# Mutating a minibinder against the flagellar export chaperone FlgN

Target, FlgN from Thalassotalea: MPAPLTVKQLIEHQEASLLALEKLLLQEKDILTKQDPQALVAITEEKQTLLQAIEQGDKSLSLHPHFKRDLENEENAQLLVQAREILERCKTLNQVNGQVIAQSEVAVERMRSSLLEKNSKSTMTYDAKGKKSGGLSRMGIKA

Starting binder: VFRPEYPSLAFEIYADQFRYFSIFYRFLKRKIDDEDDDDDDDDEEEEEAEETRRMMNELKKMMSKLLVLIKALQ

Backbone model:
Amino acid sequence: MPAPLTVKQLIEHQEASLLALEKLLLQEKDILTKQDPQALVAITEEKQTLLQAIEQGDKSLSLHPHFKRDLENEENAQLLVQAREILERCKTLNQVNGQVIAQSEVAVERMRSSLLEKNSKSTMTYDAKGKKSGGLSRMGIKA
Amino acid sequence: VFRPEYPSLAFEIYADQFRYFSIFYRFLKRKIDDEDDDDDDDDEEEEEAEETRRMMNELKKMMSKLLVLIKALQ
């Protein structure tokens, strides 16, 4: 029989999952700026898998019979601090991505302009609406 | 352990994903509705419409999954 996971092992697993989530959130930012909906669907599925794993790991930690005891160990406490720091970075990255999504009319209009370029043989590859707004610049100012 | 930080993050991620897919779905639906006129001789237009409908179905599937996940957090 495999031994049950220790508190340390659970924290390490959470750290790895949170680092993977951070990576996906950075990839999502790039996908949102390129407005590639098929890639966005794929990355959303990967994020959902990670989020479910993180949720399960958090439950396992909270319910571990040695959780309080093992956190008295400074090494384990430091690992948990590191995991929290990664979680905070994920929150910041998601807030940036959420602001890009919140400006959805501009993002959708960019997709519409791209589709019209395909049909009309237009060379307008930049935003032609007159009021200039790069997705990131708008979101960064509003954040 | 990560309360309220993690459930709050998960909710925001799922909600933002749902909002984006909803807005994009609405955009694609308007695009199909605007192209749904009497000109049926354009084979290229019909292929574009089919691709758009396929994407709309994918978005609906994703939105349904997101609603389940959001409900599970509450």

All structures and outcomes here are computed predictions, and none has been tested experimentally.

## The N-terminal loop and the start of helix 1

My read on L9I, E48A and R54M together is a probable loss in predicted affinity. In helix 1 of the binder, Leu9 packs against the target's Cys90, Lys91 and Asn94, whereas isoleucine meets Leu87 and Lys91. Branching nearer the backbone may fit this spot less well, though the two helix 2 mutations, which make no steady target contact, could also contribute.

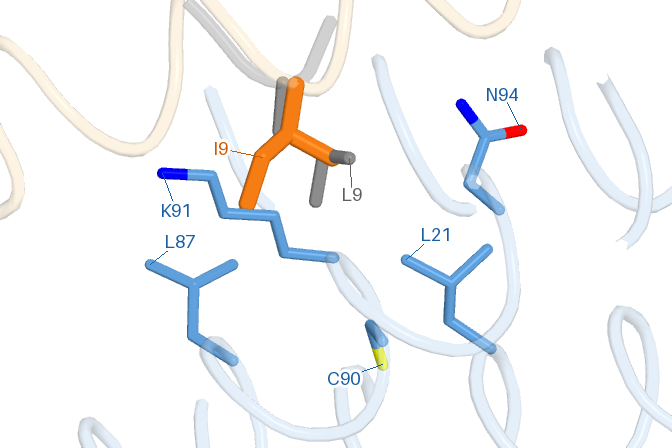
L9I near target Leu87, Cys90, Lys91 and Asn94, with the old side chain gray, the new one orange and target residues blue. Only one of the repeated predictions is pictured each time, with dashes for its possible hydrogen bonds; the description keeps to bonds found in a majority of the models.

For the V1Q, M62H, L73Y mutant, predicted affinity stays level with the parent sequence. The binder's Gln1 keeps valine's backbone hydrogen bonds to target Asp58, Ser62 and Arg84, but trades most of its packing for another bond to Arg84. Binder His62 lacks methionine's contact with target Thr44, Tyr73 hydrogen-bonds to target Glu55, and Glu5 loses its salt bridge to target Arg84. Gains and losses may cancel.

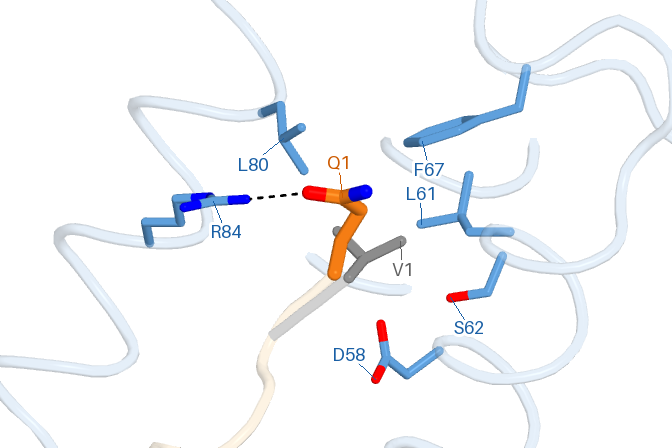
V1Q with target Asp58, Ser62, Phe67 and Arg84.

Swap in V1R and F2E and the binder is predicted to bind more weakly. Its Val1 and Phe2 anchor the loop through backbone hydrogen bonds and packing on target residues including Leu61, Phe67, Leu80 and Leu87. Now Arg1 sits near the like-charged target Arg84, Glu2 only grazes it, and the binder's Glu5 salt bridge disappears. Two charged residues seem a poor match for this largely hydrophobic patch.

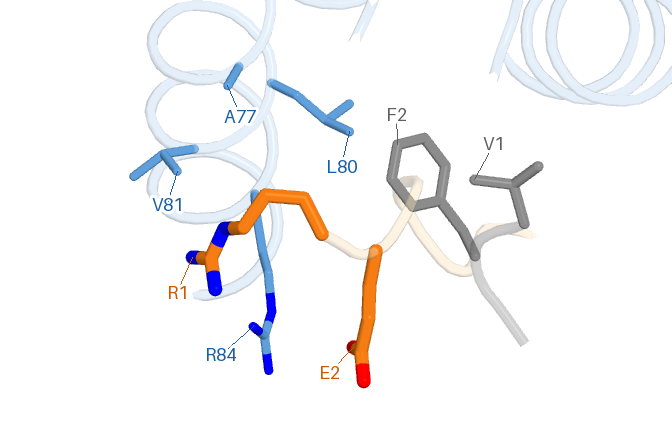
V1R and F2E near target Leu80 and Arg84, with the old binder laid onto the new pose.

Against the parent sequence, Y6V with R26K likely wins on predicted binding, and both are carried forward. The binder's Val6 gives up tyrosine's hydrogen bond and packing with target Leu51, keeps Ile54 and Glu55, and adds Leu87. Binder Glu5, Ala10 and Ile13 also gain contacts, suggesting that a smaller side chain lets helix 1 settle closer. Position 26 makes no steady contact, but its share cannot be separated.

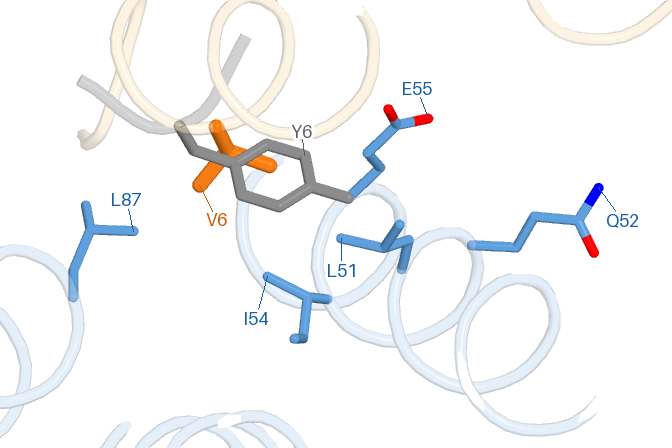
Y6V with target Leu51, Ile54, Glu55 and Leu87.

## Along helix 1 and across to helix 2

In silico, R19H, F27S and D34A should not alter affinity. The binder's Arg19 packs on target Ile101 and its Phe27 on target Val108 and Arg112; both replacements make only glancing contact, while position 34 has no steady partner. That packing appears dispensable in this combination, and the parent sequence stays.

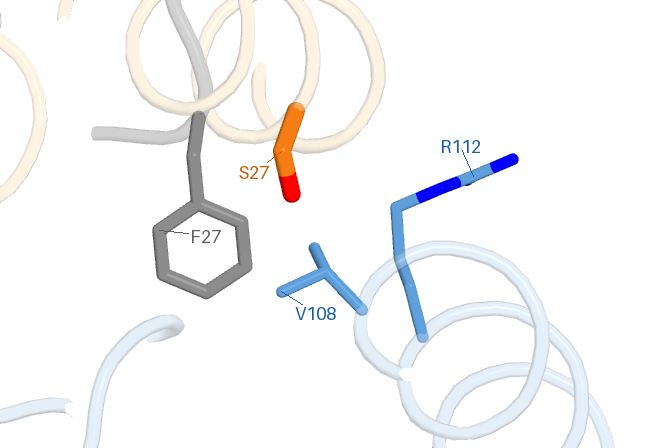
F27S with target Val108 and Arg112.

I read E12S, Q17N and E58F as a large loss in predicted affinity. In the parent sequence, Gln17 hydrogen-bonds to target Thr44, while Glu12 and Glu58 just brush target Asn94 and Val41. The mutant has no reliably modelled binding position, so contacts cannot show which mutation is responsible.

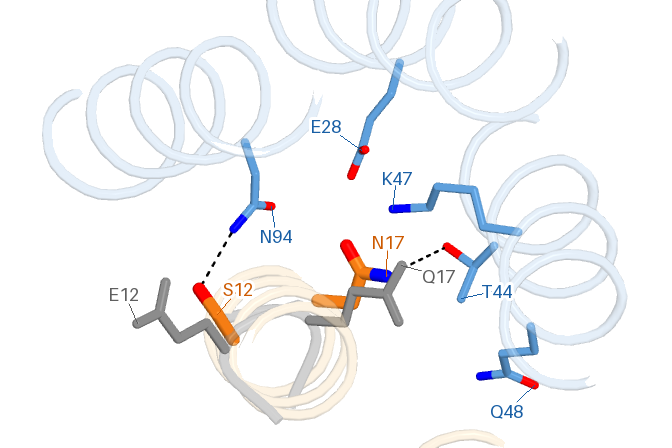
Q17N and E12S with target Thr44, Lys47 and Asn94.

With E51Q, predicted affinity holds level. Neither glutamate nor glutamine at this helix 2 position of the binder touches the target consistently, which may be why removing the charge matters little.

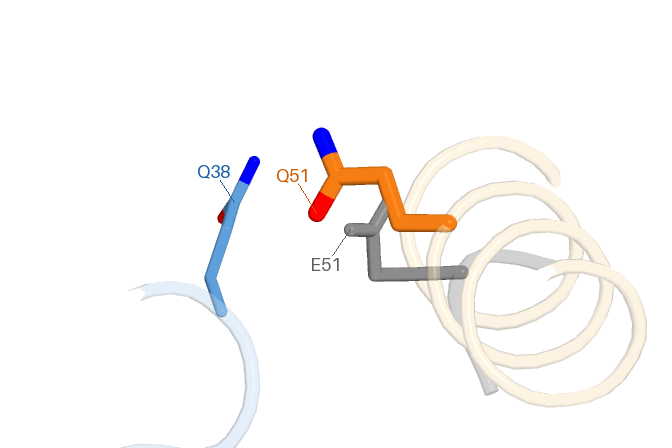
E51Q with target Gln38.

Swap in L59Y and the model gives a stronger binder, which becomes the parent sequence. In the binder's helix 2, Leu59 scarcely reaches target Val41, whereas tyrosine packs on target Pro37 and Gln38 and hydrogen-bonds to Gln38. Binder Leu66 gains a contact and Met62 loses one. This mutation stands alone, and a longer ring with a polar tip plausibly suits the partly polar surface.

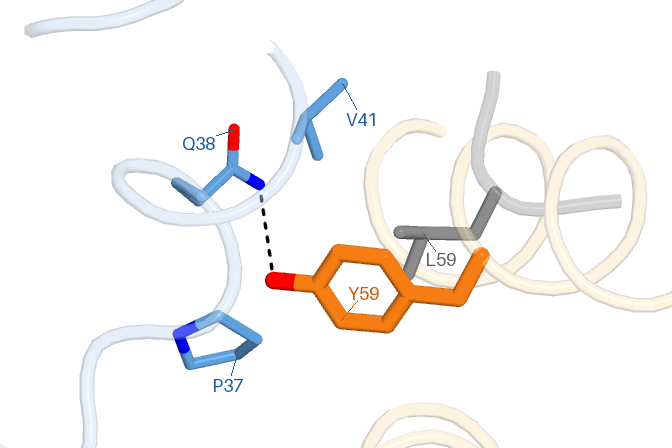
L59Y with target Pro37, Gln38 and Val41.

## Charged positions around the interface

Against the parent sequence, F24R with R30Y likely ties on predicted binding. The binder's Phe24 packs on target Gln35, Pro37 and Val108, contacts that arginine largely abandons, and binder Tyr20 and Tyr59 also lose Pro37. Meanwhile, replacing binder Arg30 removes a positive charge near target Arg112 and adds packing on target Met111 and Leu115. One mutation may offset the other.

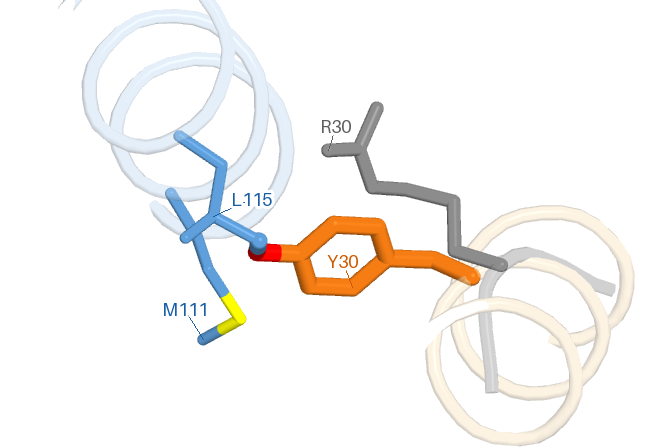
R30Y with target Met111 and Leu115, with the old binder laid onto the new pose.

In silico, E12L with E58D should lower affinity. The binder's Leu12 grazes target Asn94 much as glutamate does, and the shorter Asp58 loses faint contacts with target Gln38 and Val41. Such small differences do not explain the drop. Both mutants that alter these two glutamates together fare worse, without isolating either.

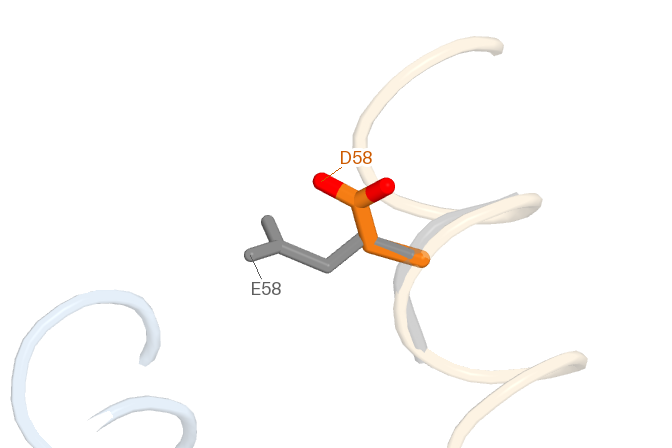
E58D, with the old binder laid onto the new pose and no target residue close enough to draw.

My read on E5R is that predicted affinity probably falls. The binder's Glu5 forms a salt bridge with target Arg84, and arginine puts a like charge there instead. It finds a new salt bridge with target Glu88, but binder Val1 and Phe2 each lose a packing contact. The new pairing apparently cannot make up for repulsion beside the loop anchor.

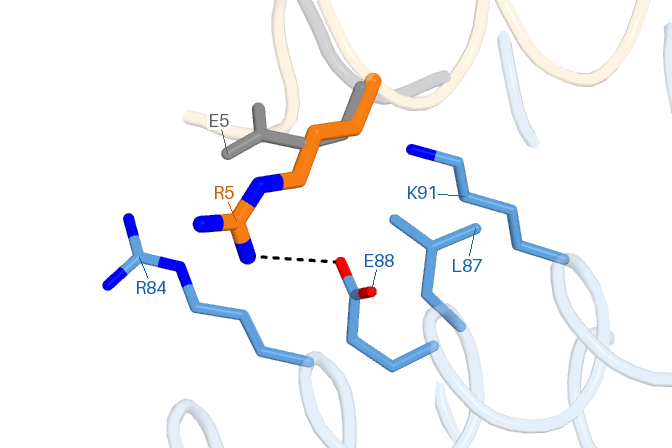
E5R with target Arg84, Leu87 and Glu88.

## The middle of helix 1 and its neighbors

For the D16N, Q17A, F27S mutant, predicted affinity rises, and all three mutations enter the parent sequence. The binder's Asn16 keeps aspartate's packing on target Ile101 and adds hydrogen bonds to the backbone and side chain of target Asn94, helped by an amide that can donate as well as accept. Binder Ala17 gives up most of glutamine's contact with target Thr44 and Lys47, and Ser27 trades broad packing for a hydrogen bond to target Arg112.

The binder's Glu12 also gains a backbone hydrogen bond to target Asn94, and its Ile13 reaches target Leu25. The bonds around Asn94 are a plausible source of the gain, but no mutation is tested alone.

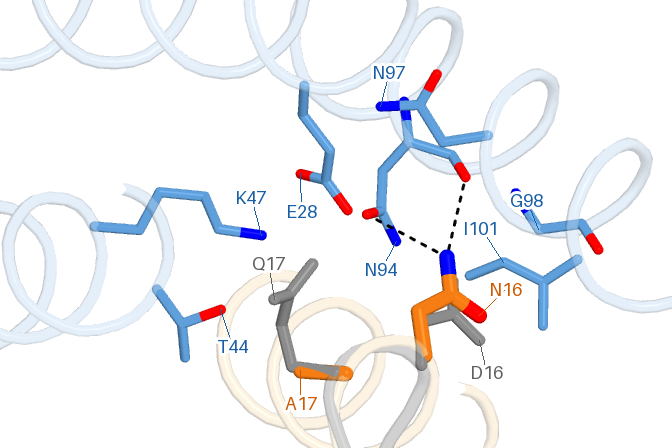
D16N and Q17A with target Thr44, Lys47, Asn94 and Ile101.

Swap in D34A and L69K and the binder is expected to bind just like the parent sequence. Its position 34 again has no steady contact. In helix 2, Leu69 packs on target Gln48, while lysine only skims target Gln48 and Gln52, and binder Ile23 loses target Val108. These contacts seem to contribute little.

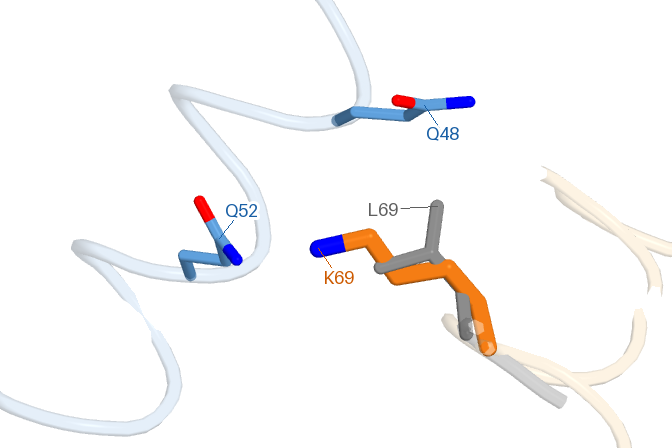
L69K with target Gln48 and Gln52.

Against the parent sequence, R3K, E12F and E51R likely lose heavily on predicted binding. Beforehand, the binder's Glu12 has its backbone hydrogen bond to target Asn94, while Arg3 and Glu51 lightly touch target Asp58 and Asn119. The model cannot place the mutant with confidence, leaving the cause open. All three substitutions at binder position 12 occur in weaker mutants, though always alongside other mutations.

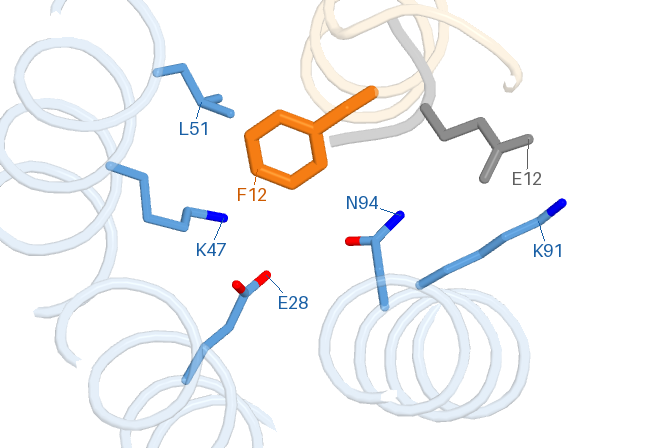
E12F near target Lys47, Lys91 and Asn94, with the mutant laid onto the earlier design's pose.

In silico, Y20F should leave affinity unchanged. The binder's Phe20 keeps tyrosine's packing on target Leu32, Pro37, Leu40 and Ile101 and adds Gln35, while binder Ile23 and Met62 each lose a contact. The ring, rather than the hydroxyl, appears to do the work.

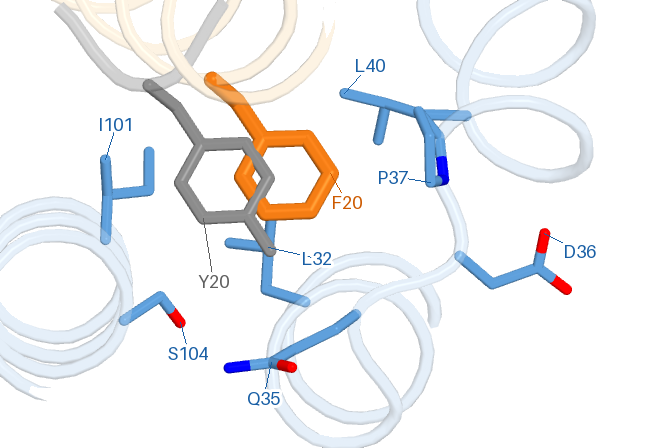
Y20F with target Leu32, Gln35, Pro37, Leu40 and Ile101.

## The two ends of helix 1 and the loop

I read E35A as probably making no real difference to predicted affinity. Position 35 lies in the acidic stretch of the binder's helix 1 and has no steady target contact as either residue.

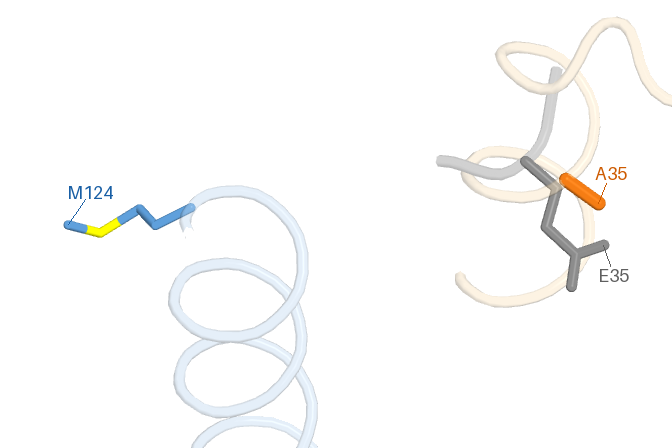
E35A with target Met124.

For the R3L, Y20F mutant, predicted affinity stays level, although the binder shifts on the target. Its Leu3 makes a backbone hydrogen bond to target Asp58, which arginine only grazes, and Phe20 keeps tyrosine's partners. Binder Val1 loses its own bond to Asp58, and Phe2 takes over its packing on target Leu61 and Phe67. The loop seems to hold the same patch in a different arrangement.

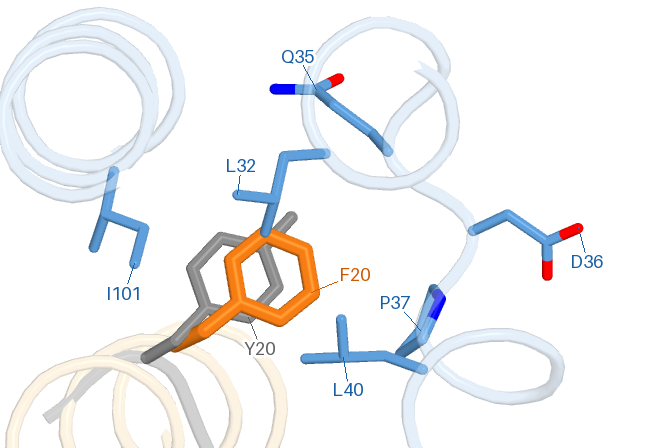
Y20F with target Leu32, Pro37, Leu40 and Ile101.

Swap in R30Y alone and predicted binding matches the parent sequence, which is retained. The binder's Arg30 lies near the like-charged target Arg112, and tyrosine packs on that residue instead. The lack of a gain suggests that this repulsion costs little.

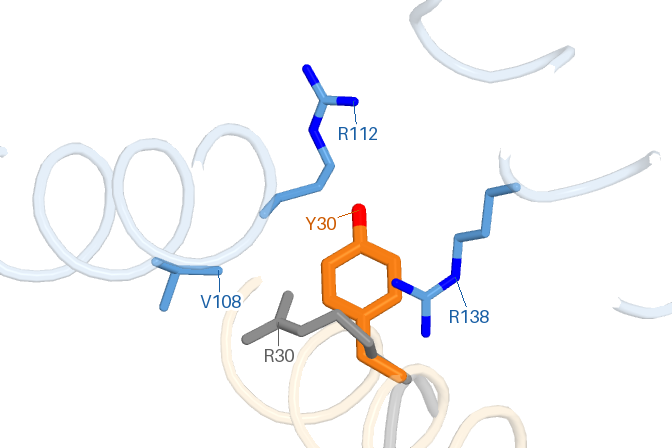
R30Y with target Val108 and Arg112, with the old binder laid onto the new pose.

## What FlgN wants from a binder

The best design carries Y6V, D16N, Q17A, R26K, F27S and L59Y. It has a confidently modelled interface and is predicted to bind far better than the starting binder.

Final binder: VFRPEVPSLAFEIYANAFRYFSIFYKSLKRKIDDEDDDDDDDDEEEEEAEETRRMMNEYKKMMSKLLVLIKALQ

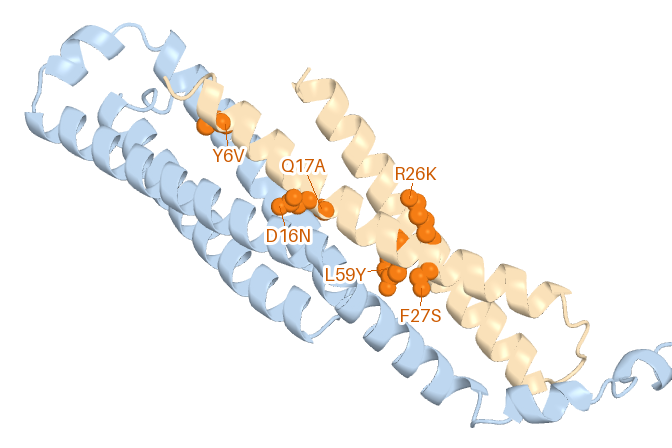
The final complex, with the target pale blue, the binder pale orange and side chains that differ from the start as orange spheres.

At the binder's N-terminus, the predictions favor backbone hydrogen bonds to target Asp58 and Ser62, a hydrophobic Phe2 against target Leu80 and Leu87, and an acidic residue at position 5 facing target Arg84. Glutamine is tolerated at position 1.

Along helix 1, the favored design has a compact Val6, hydrophobic Leu9 and Ile13, an amide at position 16 for target Asn94, and small residues at 17 and 27, though these choices come from combined mutants. Position 20 takes either tyrosine or phenylalanine against target Leu32, Pro37, Leu40 and Ile101. In helix 2, the clearest predicted gain is Tyr59, reaching target Pro37 and Gln38. Binder positions 30, 34, 35 and 69 accept the substitutions tried with little effect.

The predictions argue against charging both of the binder's first two residues or placing a positive side chain beside target Arg84. They also favor keeping binder Glu12 and Glu58, since every mutant that replaces either is predicted to bind more weakly, even though their individual roles remain unresolved.